# Reshaping a minibinder against a bacterial four-helix bundle

The binder covered a surface made of the target's N-terminal stretch, a serine-rich loop and the end of its C-terminal helix. The target was a four-helix bundle protein from a Lentimicrobiaceae bacterium, and the binder had three helices and 66 residues.

Target: MRNYRSYDFWKDSLILAKTIYQLTDSFPKYDAIINQMQRAAISIPSNIAEGSSRSSLNDFARYLEISIGSLYELETQIELSYMLKYINKTEYNDLIVNIQSIEKRLHSFIKKIRSIN

Starting binder: SEIEKENKALEKELYQLYKKLIRMLMDPNIDDKKFDKTAKEAKEAKKKLRKNGVKPFTFEDVEAAS

Co-folded model of the target and the binder:
Amino acid sequence: MRNYRSYDFWKDSLILAKTIYQLTDSFPKYDAIINQMQRAAISIPSNIAEGSSRSSLNDFARYLEISIGSLYELETQIELSYMLKYINKTEYNDLIVNIQSIEKRLHSFIKKIRSIN
Amino acid sequence: SEIEKENKALEKELYQLYKKLIRMLMDPNIDDKKFDKTAKEAKEAKKKLRKNGVKPFTFEDVEAAS
């Protein structure tokens, strides 16, 4: 059984989700983007954890691909949040670097799984 | 036979290589060079088994047995 808690990309994606919840506290009340960003953010570590329970590494990789999709969704929402001036340049830059770091690690791990066959 | 002994040795090698790859993928600090080298050795063992007319067991077979 894989211990999803030991993967750095799970740990960092959970911290990212916490950051998104804290960030959206300052957004205009009742803006629909708040729930959408929070949902995308929590989906990332949730799918890593769910995929780790699967019996095969190819199944695990499929769940990691879902997490990457949620990272792309969140990245788009961060772009929009910056365009709407809900977040400043420093917040934007820090979030984009963080998101892209997690994306790269997930892509690298999936590539390793897929390269064995 | 000599071919049967060779194939058993290759199957044992492939099994150990796949176990090693599985263990590397559980480690959050994967050494890319060691992973690539081990994966290449597994591909070569599979290639030799196929050349001898033996269907090599799969990475998934080793996962299921783990």

All structures and outcomes here were computed, and none was checked by experiment. Each step changed the parent, the best design up to that point.

## The central patch and its rim

The first step combined Asp32Gln, Phe59Leu and Glu63Ile. On the target, Asp32 had paired with Lys112, Phe59 had rested against Leu57 and Ile116, and Glu63 had paired with Arg2. The design ranked far worse and had no reliable placement. Removing both salt bridges may have contributed.

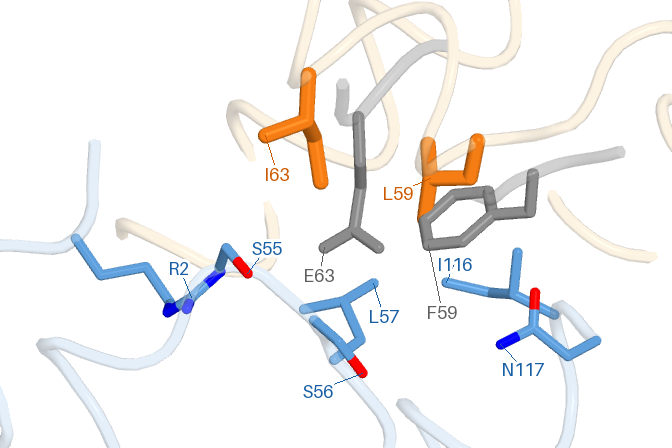
Glu63Ile and Phe59Leu near target Arg2, Leu57 and Ile116, with old side chains gray, new ones orange and target residues blue. Here and below, any dashes link polar atoms that lie close in one sampled model; the text counts only contacts that most of the models share.

Pro28His changed a loop residue lying against target Ser6, while Phe35Glu replaced a ring contacting target Lys112 and Ile116. The pair was predicted to be harmful, and the complex became uncertain. A charged group is plausibly a poor neighbor for that isoleucine.

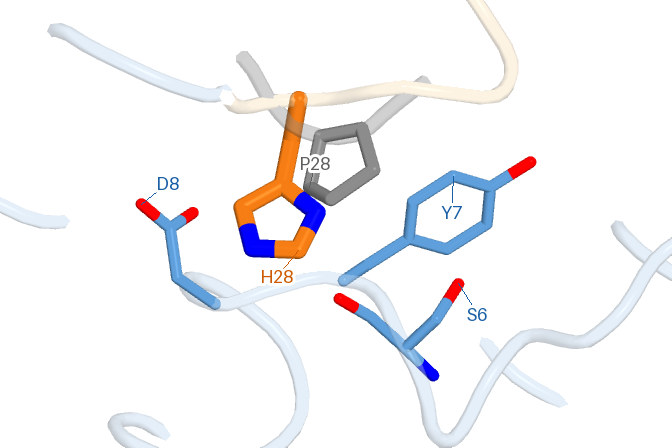
Pro28His beside target Ser6, Tyr7 and Asp8.

Next came Tyr18His, Leu25Gln and Phe59Tyr. Tyr18 and Phe59 had both touched target Ile116, and Leu25 had covered target Phe109 and Ile113. This ranked worse, again without a dependable model. Each change added polarity against a greasy surface.

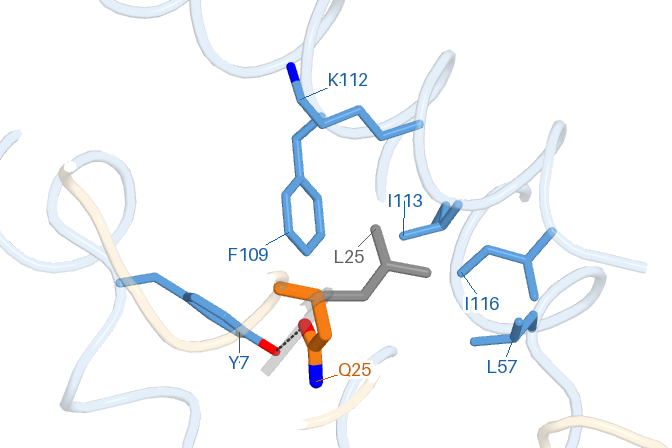
Leu25Gln among target Phe109, Ile113 and Ile116.

Met26Ala and Lys43Arg altered residues that only grazed the target, Met26 at Arg2, Ser6 and Tyr7, and Lys43 at Ser115. The design ranked better and became the parent. Ala26 made no lasting contact, but Arg43 hydrogen-bonded to the backbone of target Ser115, perhaps helped by arginine's reach. Contacts also shifted elsewhere, so neither change could claim the gain alone.

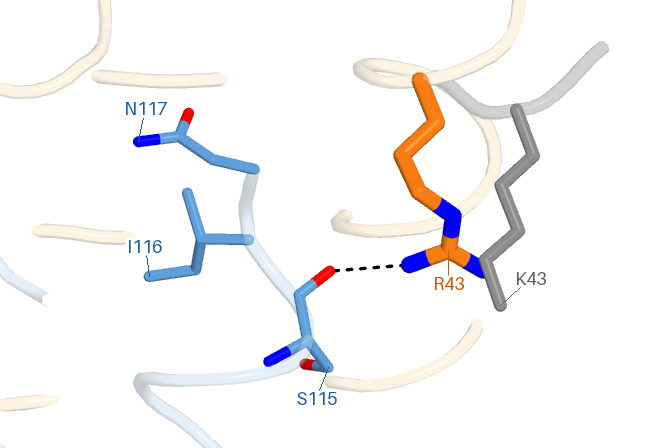
Lys43Arg near target Ser115, Ile116 and Asn117.

Leu25Gln and Phe59Leu returned, now with Arg50Leu. Leu25 still covered target Phe109 and Ile113, Phe59 met target Leu57 and Ile116, and Arg50 had no regular partner. Predicted binding was far weaker, and no clear pose emerged. As before, glutamine probably suited the hydrophobic patch poorly.

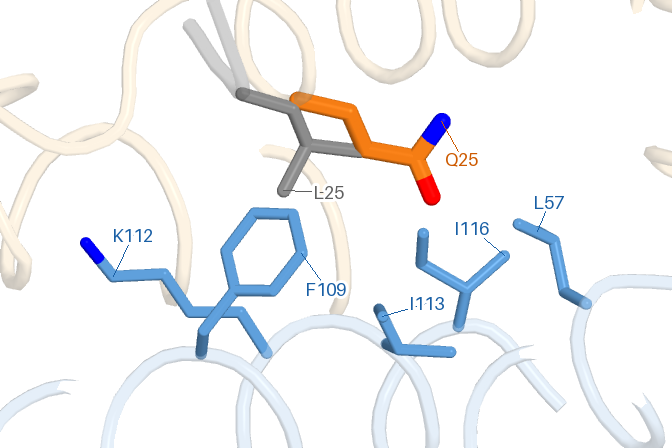
Leu25Gln facing target Phe109 and Ile113.

Tyr18Leu, Glu60Asp and Glu63Tyr followed. Tyr18 had brushed target Ile116 and Asn117, Glu60 had touched target Ser56, Leu57 and Asn117, and Glu63 had paired with target Arg2. The trio ranked worse. Leu18 still brushed Ile116, Asp60 hydrogen-bonded to the serine-rich loop, and Tyr63 spread over that loop and target Met1. The added contact apparently did not repay the lost salt bridge.

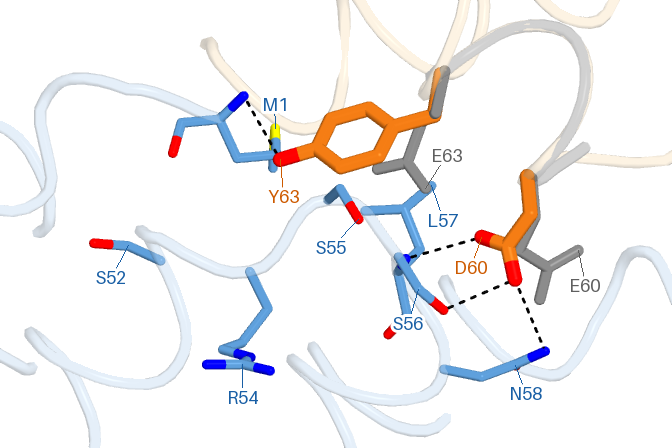
Glu63Tyr and Glu60Asp near target Met1, Ser55, Ser56 and Leu57, with the old binder laid onto the new pose.

Leu21Lys and Phe35Tyr changed two neighbors of target Ile116, with Phe35 also touching target Lys112. They were predicted to be very harmful, leaving the binder's position unresolved. The new charge and hydroxyl may have been costly to bury.

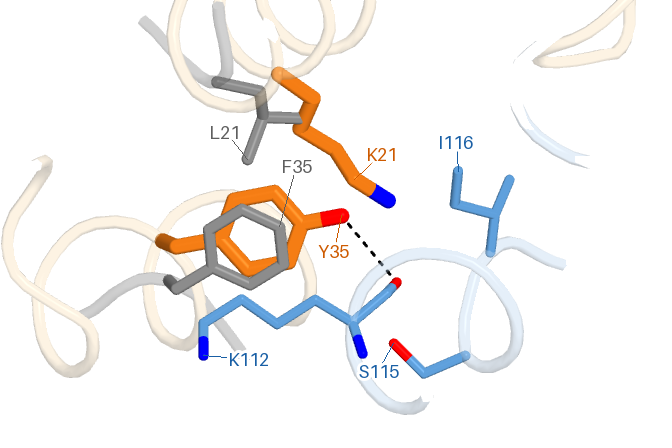
Phe35Tyr and Leu21Lys around target Lys112, Ser115 and Ile116.

## The binder's first loop and third helix

Pro28Glu, Phe57Ile and Phe59Glu came together. Pro28 had skimmed target Asp8, the binder's Phe57 had no steady partner, and Phe59 lay against target Leu57 and Ile116. Predicted to bind more tightly, this design became the parent. Glu28 hydrogen-bonded to the backbone of target Asp8 and Phe9 and paired with target Arg105, which likely outweighed repulsion from Asp8. Ile57 stayed out of contact, and Glu59 still touched target Leu57, so the interface could do without a ring there.

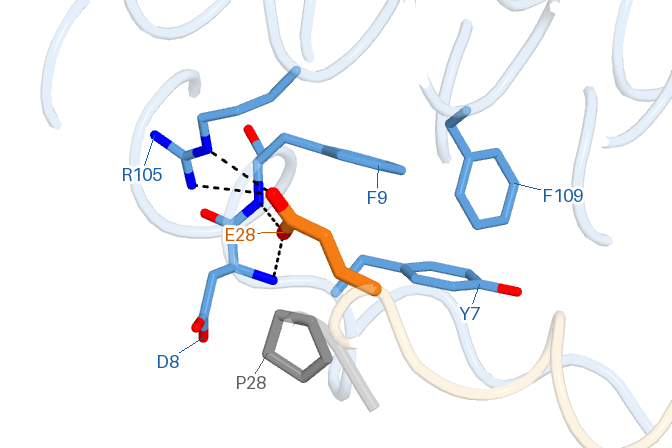
Pro28Glu among target Asp8, Phe9 and Arg105.

Another step joined Asp27Ile, Ala39Tyr and Glu63Ile. Asp27 had lightly touched target Tyr7 and Phe109, Ala39 had grazed target Ser115, and Glu63 held target Arg2. The result ranked far worse. Ile27 added little, Tyr39 pressed against target Ser115 and Ile116, and Ile63 met target Leu57. The Arg2 salt bridge and Arg43's bond to Ser115 both vanished, a likely cost.

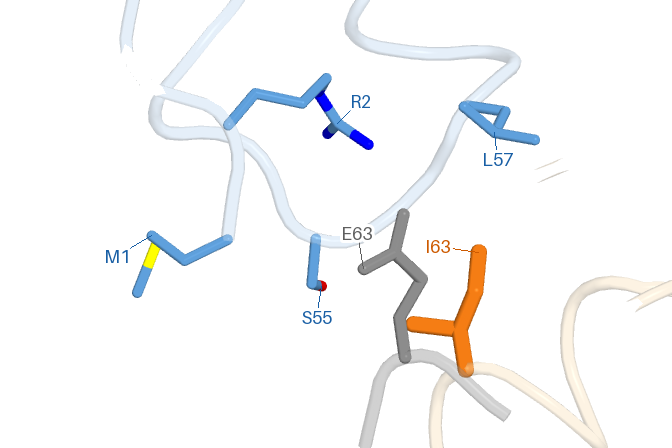
Glu63Ile near target Arg2, Ser55 and Leu57.

Ala26Gly and Glu28Phe replaced the residue whose backbone bonded to target Ser6 and the one holding target Asp8, Phe9 and Arg105. The model predicted much weaker binding. Gly26 only skimmed Ser6 and Tyr7, while Phe28 lay along target residues 6 to 8. A ring could not reproduce glutamate's polar bonds, and glycine may have loosened the helix.

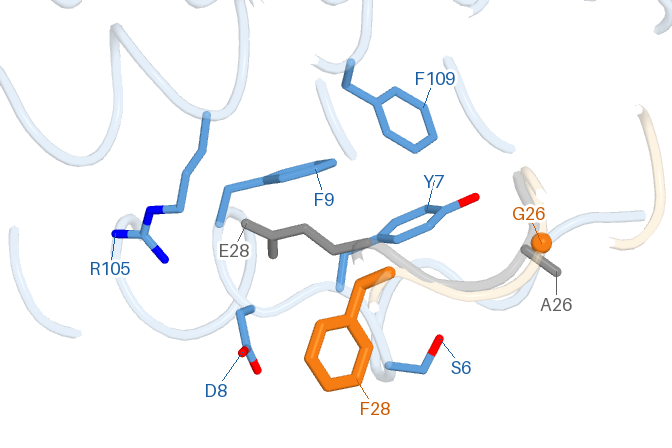
Glu28Phe and Ala26Gly near target Ser6, Tyr7, Asp8 and Arg105.

Glu28Arg and Glu63Ser removed the acids paired with target Arg105 and Arg2, respectively. This too ranked far worse. Arg28 formed a salt bridge with target Asp8, and Ser63 bonded to the backbone of target Ser55. Complementing Asp8 looked sensible, but acids facing the arginines, with Glu28's backbone bonds, seemed to be worth more.

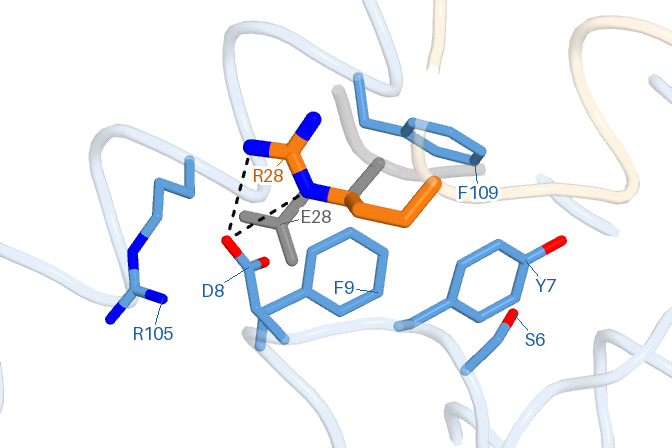
Glu28Arg beside target Tyr7, Asp8 and Arg105.

Leu25Val shortened a side chain touching target Leu57, Phe109 and Ile113, and Glu60Asn changed one resting on target Ser56. Together they were predicted to be strongly harmful. Val25 met the target's Phe60 but lost Phe109, and Asn60 hardly reached the serine-rich loop. Glu28 also lost its bonds to Phe9 and Arg105, suggesting that the shorter side chains had shifted the binder.

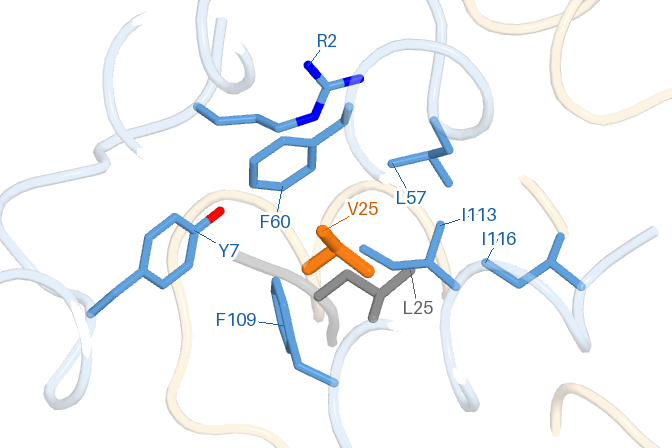
Leu25Val among target Leu57, Phe60, Phe109 and Ile113.

Then came Glu28Tyr, Ile30Lys and Glu59Met. On the target, Glu28 had held Asp8, Phe9 and Arg105, Ile30 had covered Phe109 and Lys112, and Glu59 had touched Leu57. The combination ranked worse. Tyr28 took over Ile30's partners, Lys30 merely grazed Asp8, and Met59 reached target Ile116 as well as Leu57. These nonpolar contacts probably could not replace Glu28's network.

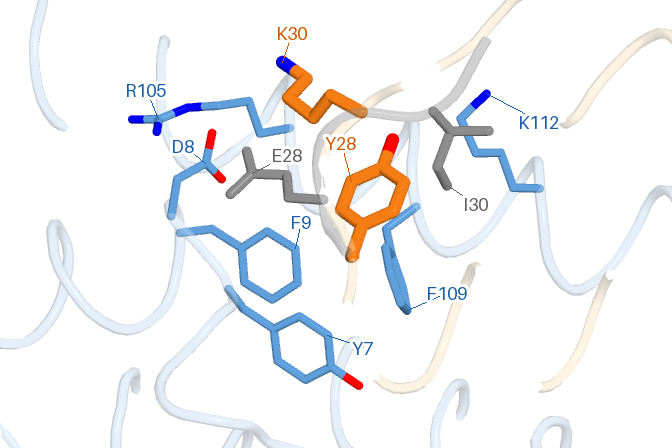
Glu28Tyr and Ile30Lys near target Tyr7, Asp8, Phe109 and Lys112.

## Around the second helix

Ala26Gly was paired with Phe35Ser. Ala26's backbone had bonded to target Ser6, and Phe35 had leaned on target Lys112 and Ile116. The design ranked much worse and could not be placed with confidence. Serine likely left a gap where the ring had been, though glycine could also have been responsible.

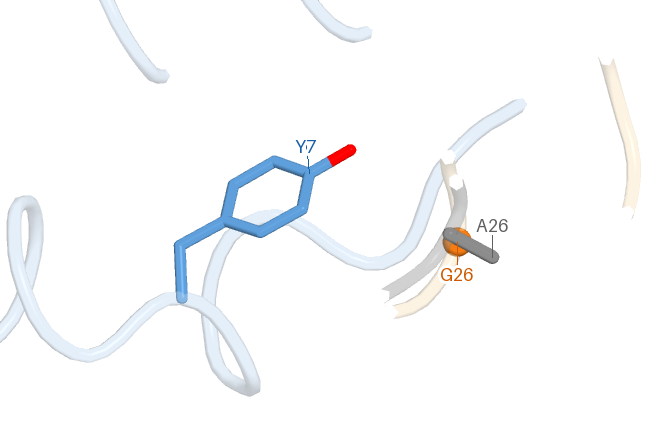
Ala26Gly near target Tyr7.

Asp27Ser, Glu28Pro and Arg43Leu changed a light contact with target Tyr7 and Phe109, the network around target Arg105, and the bond to target Ser115. Weaker binding was predicted. Ser27 brushed Tyr7, Pro28 settled against target Ser6, and Leu43 scarcely met Ser115. Neither proline's nor leucine's side chain can hydrogen-bond, which may explain the decline.

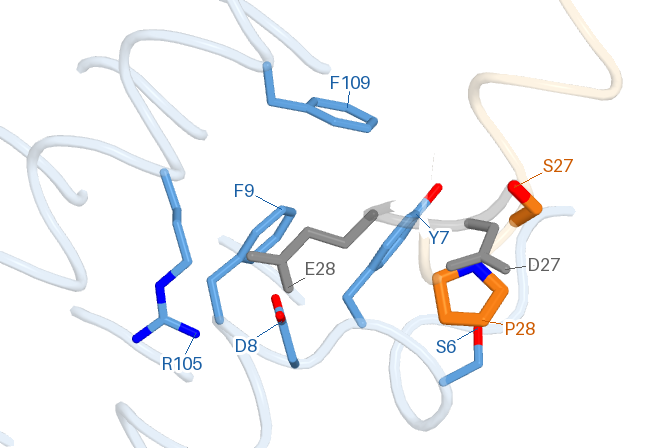
Glu28Pro and Asp27Ser near target Ser6, Tyr7 and Arg105.

Asp32Ser, Glu41Lys and Glu59Asp were tried together. Asp32 had paired with target Lys112, Glu41 had no consistent partner, and Glu59 touched target Leu57. The design ranked better and was kept. Ser32 hydrogen-bonded to Lys112 while the binder's Asp36 took over the salt bridge, and Lys41 stayed clear. Asp59 bonded to Leu57's backbone, perhaps because the shorter acid was better placed, and the binder's Lys46 gained a bond to target Asn117. No single change was isolated.

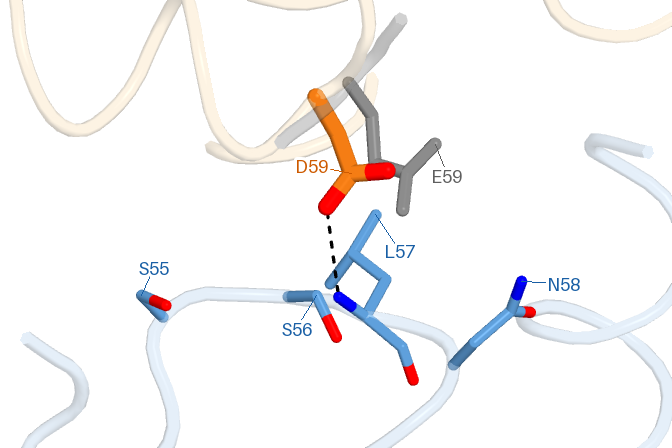
Glu59Asp beside target Ser55, Ser56, Leu57 and Asn58.

## What this target wants

That design was the best overall, ranking far better than the start with a confidently predicted interface. It carried Met26Ala, Pro28Glu, Asp32Ser, Glu41Lys, Lys43Arg, Phe57Ile and Phe59Asp.

Final binder: SEIEKENKALEKELYQLYKKLIRMLADENIDSKKFDKTAKKAREAKKKLRKNGVKPITDEDVEAAS

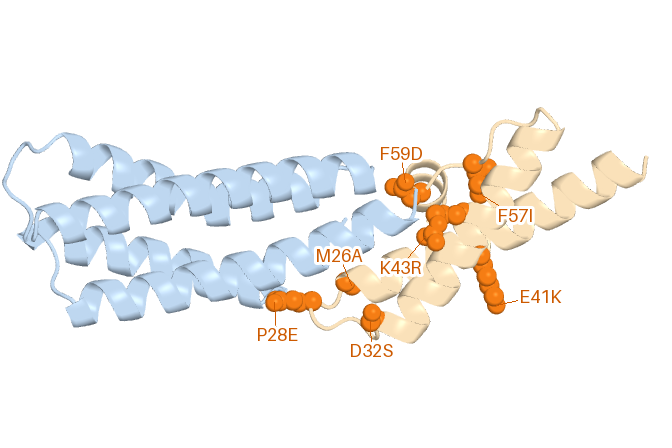
The final complex, with the target pale blue, the binder pale orange and side chains that differ from the start as orange spheres.

Every step combined changes, so the lessons at single positions are inferences. The predictions favored a hydrophobic center, with the binder's Tyr18, Leu21 and Phe35 around target Ile116, and Leu25 and Ile30 over target Phe109. Designs that made these positions smaller or more polar ranked worse.

At the rim, they favored specific polar partners: Glu28 for target Arg105 and the Asp8 and Phe9 backbone, Glu63 for target Arg2, and Ser32 with Asp36 for target Lys112. Arg43 and Lys46 held the target's C-terminal residues, while Asp59 and Glu60 bonded to its serine-rich loop. The changes to avoid, by these predictions, were glycine at binder position 26 and the replacement of Glu28, Arg43 or Glu63, even where the substitute found new contacts.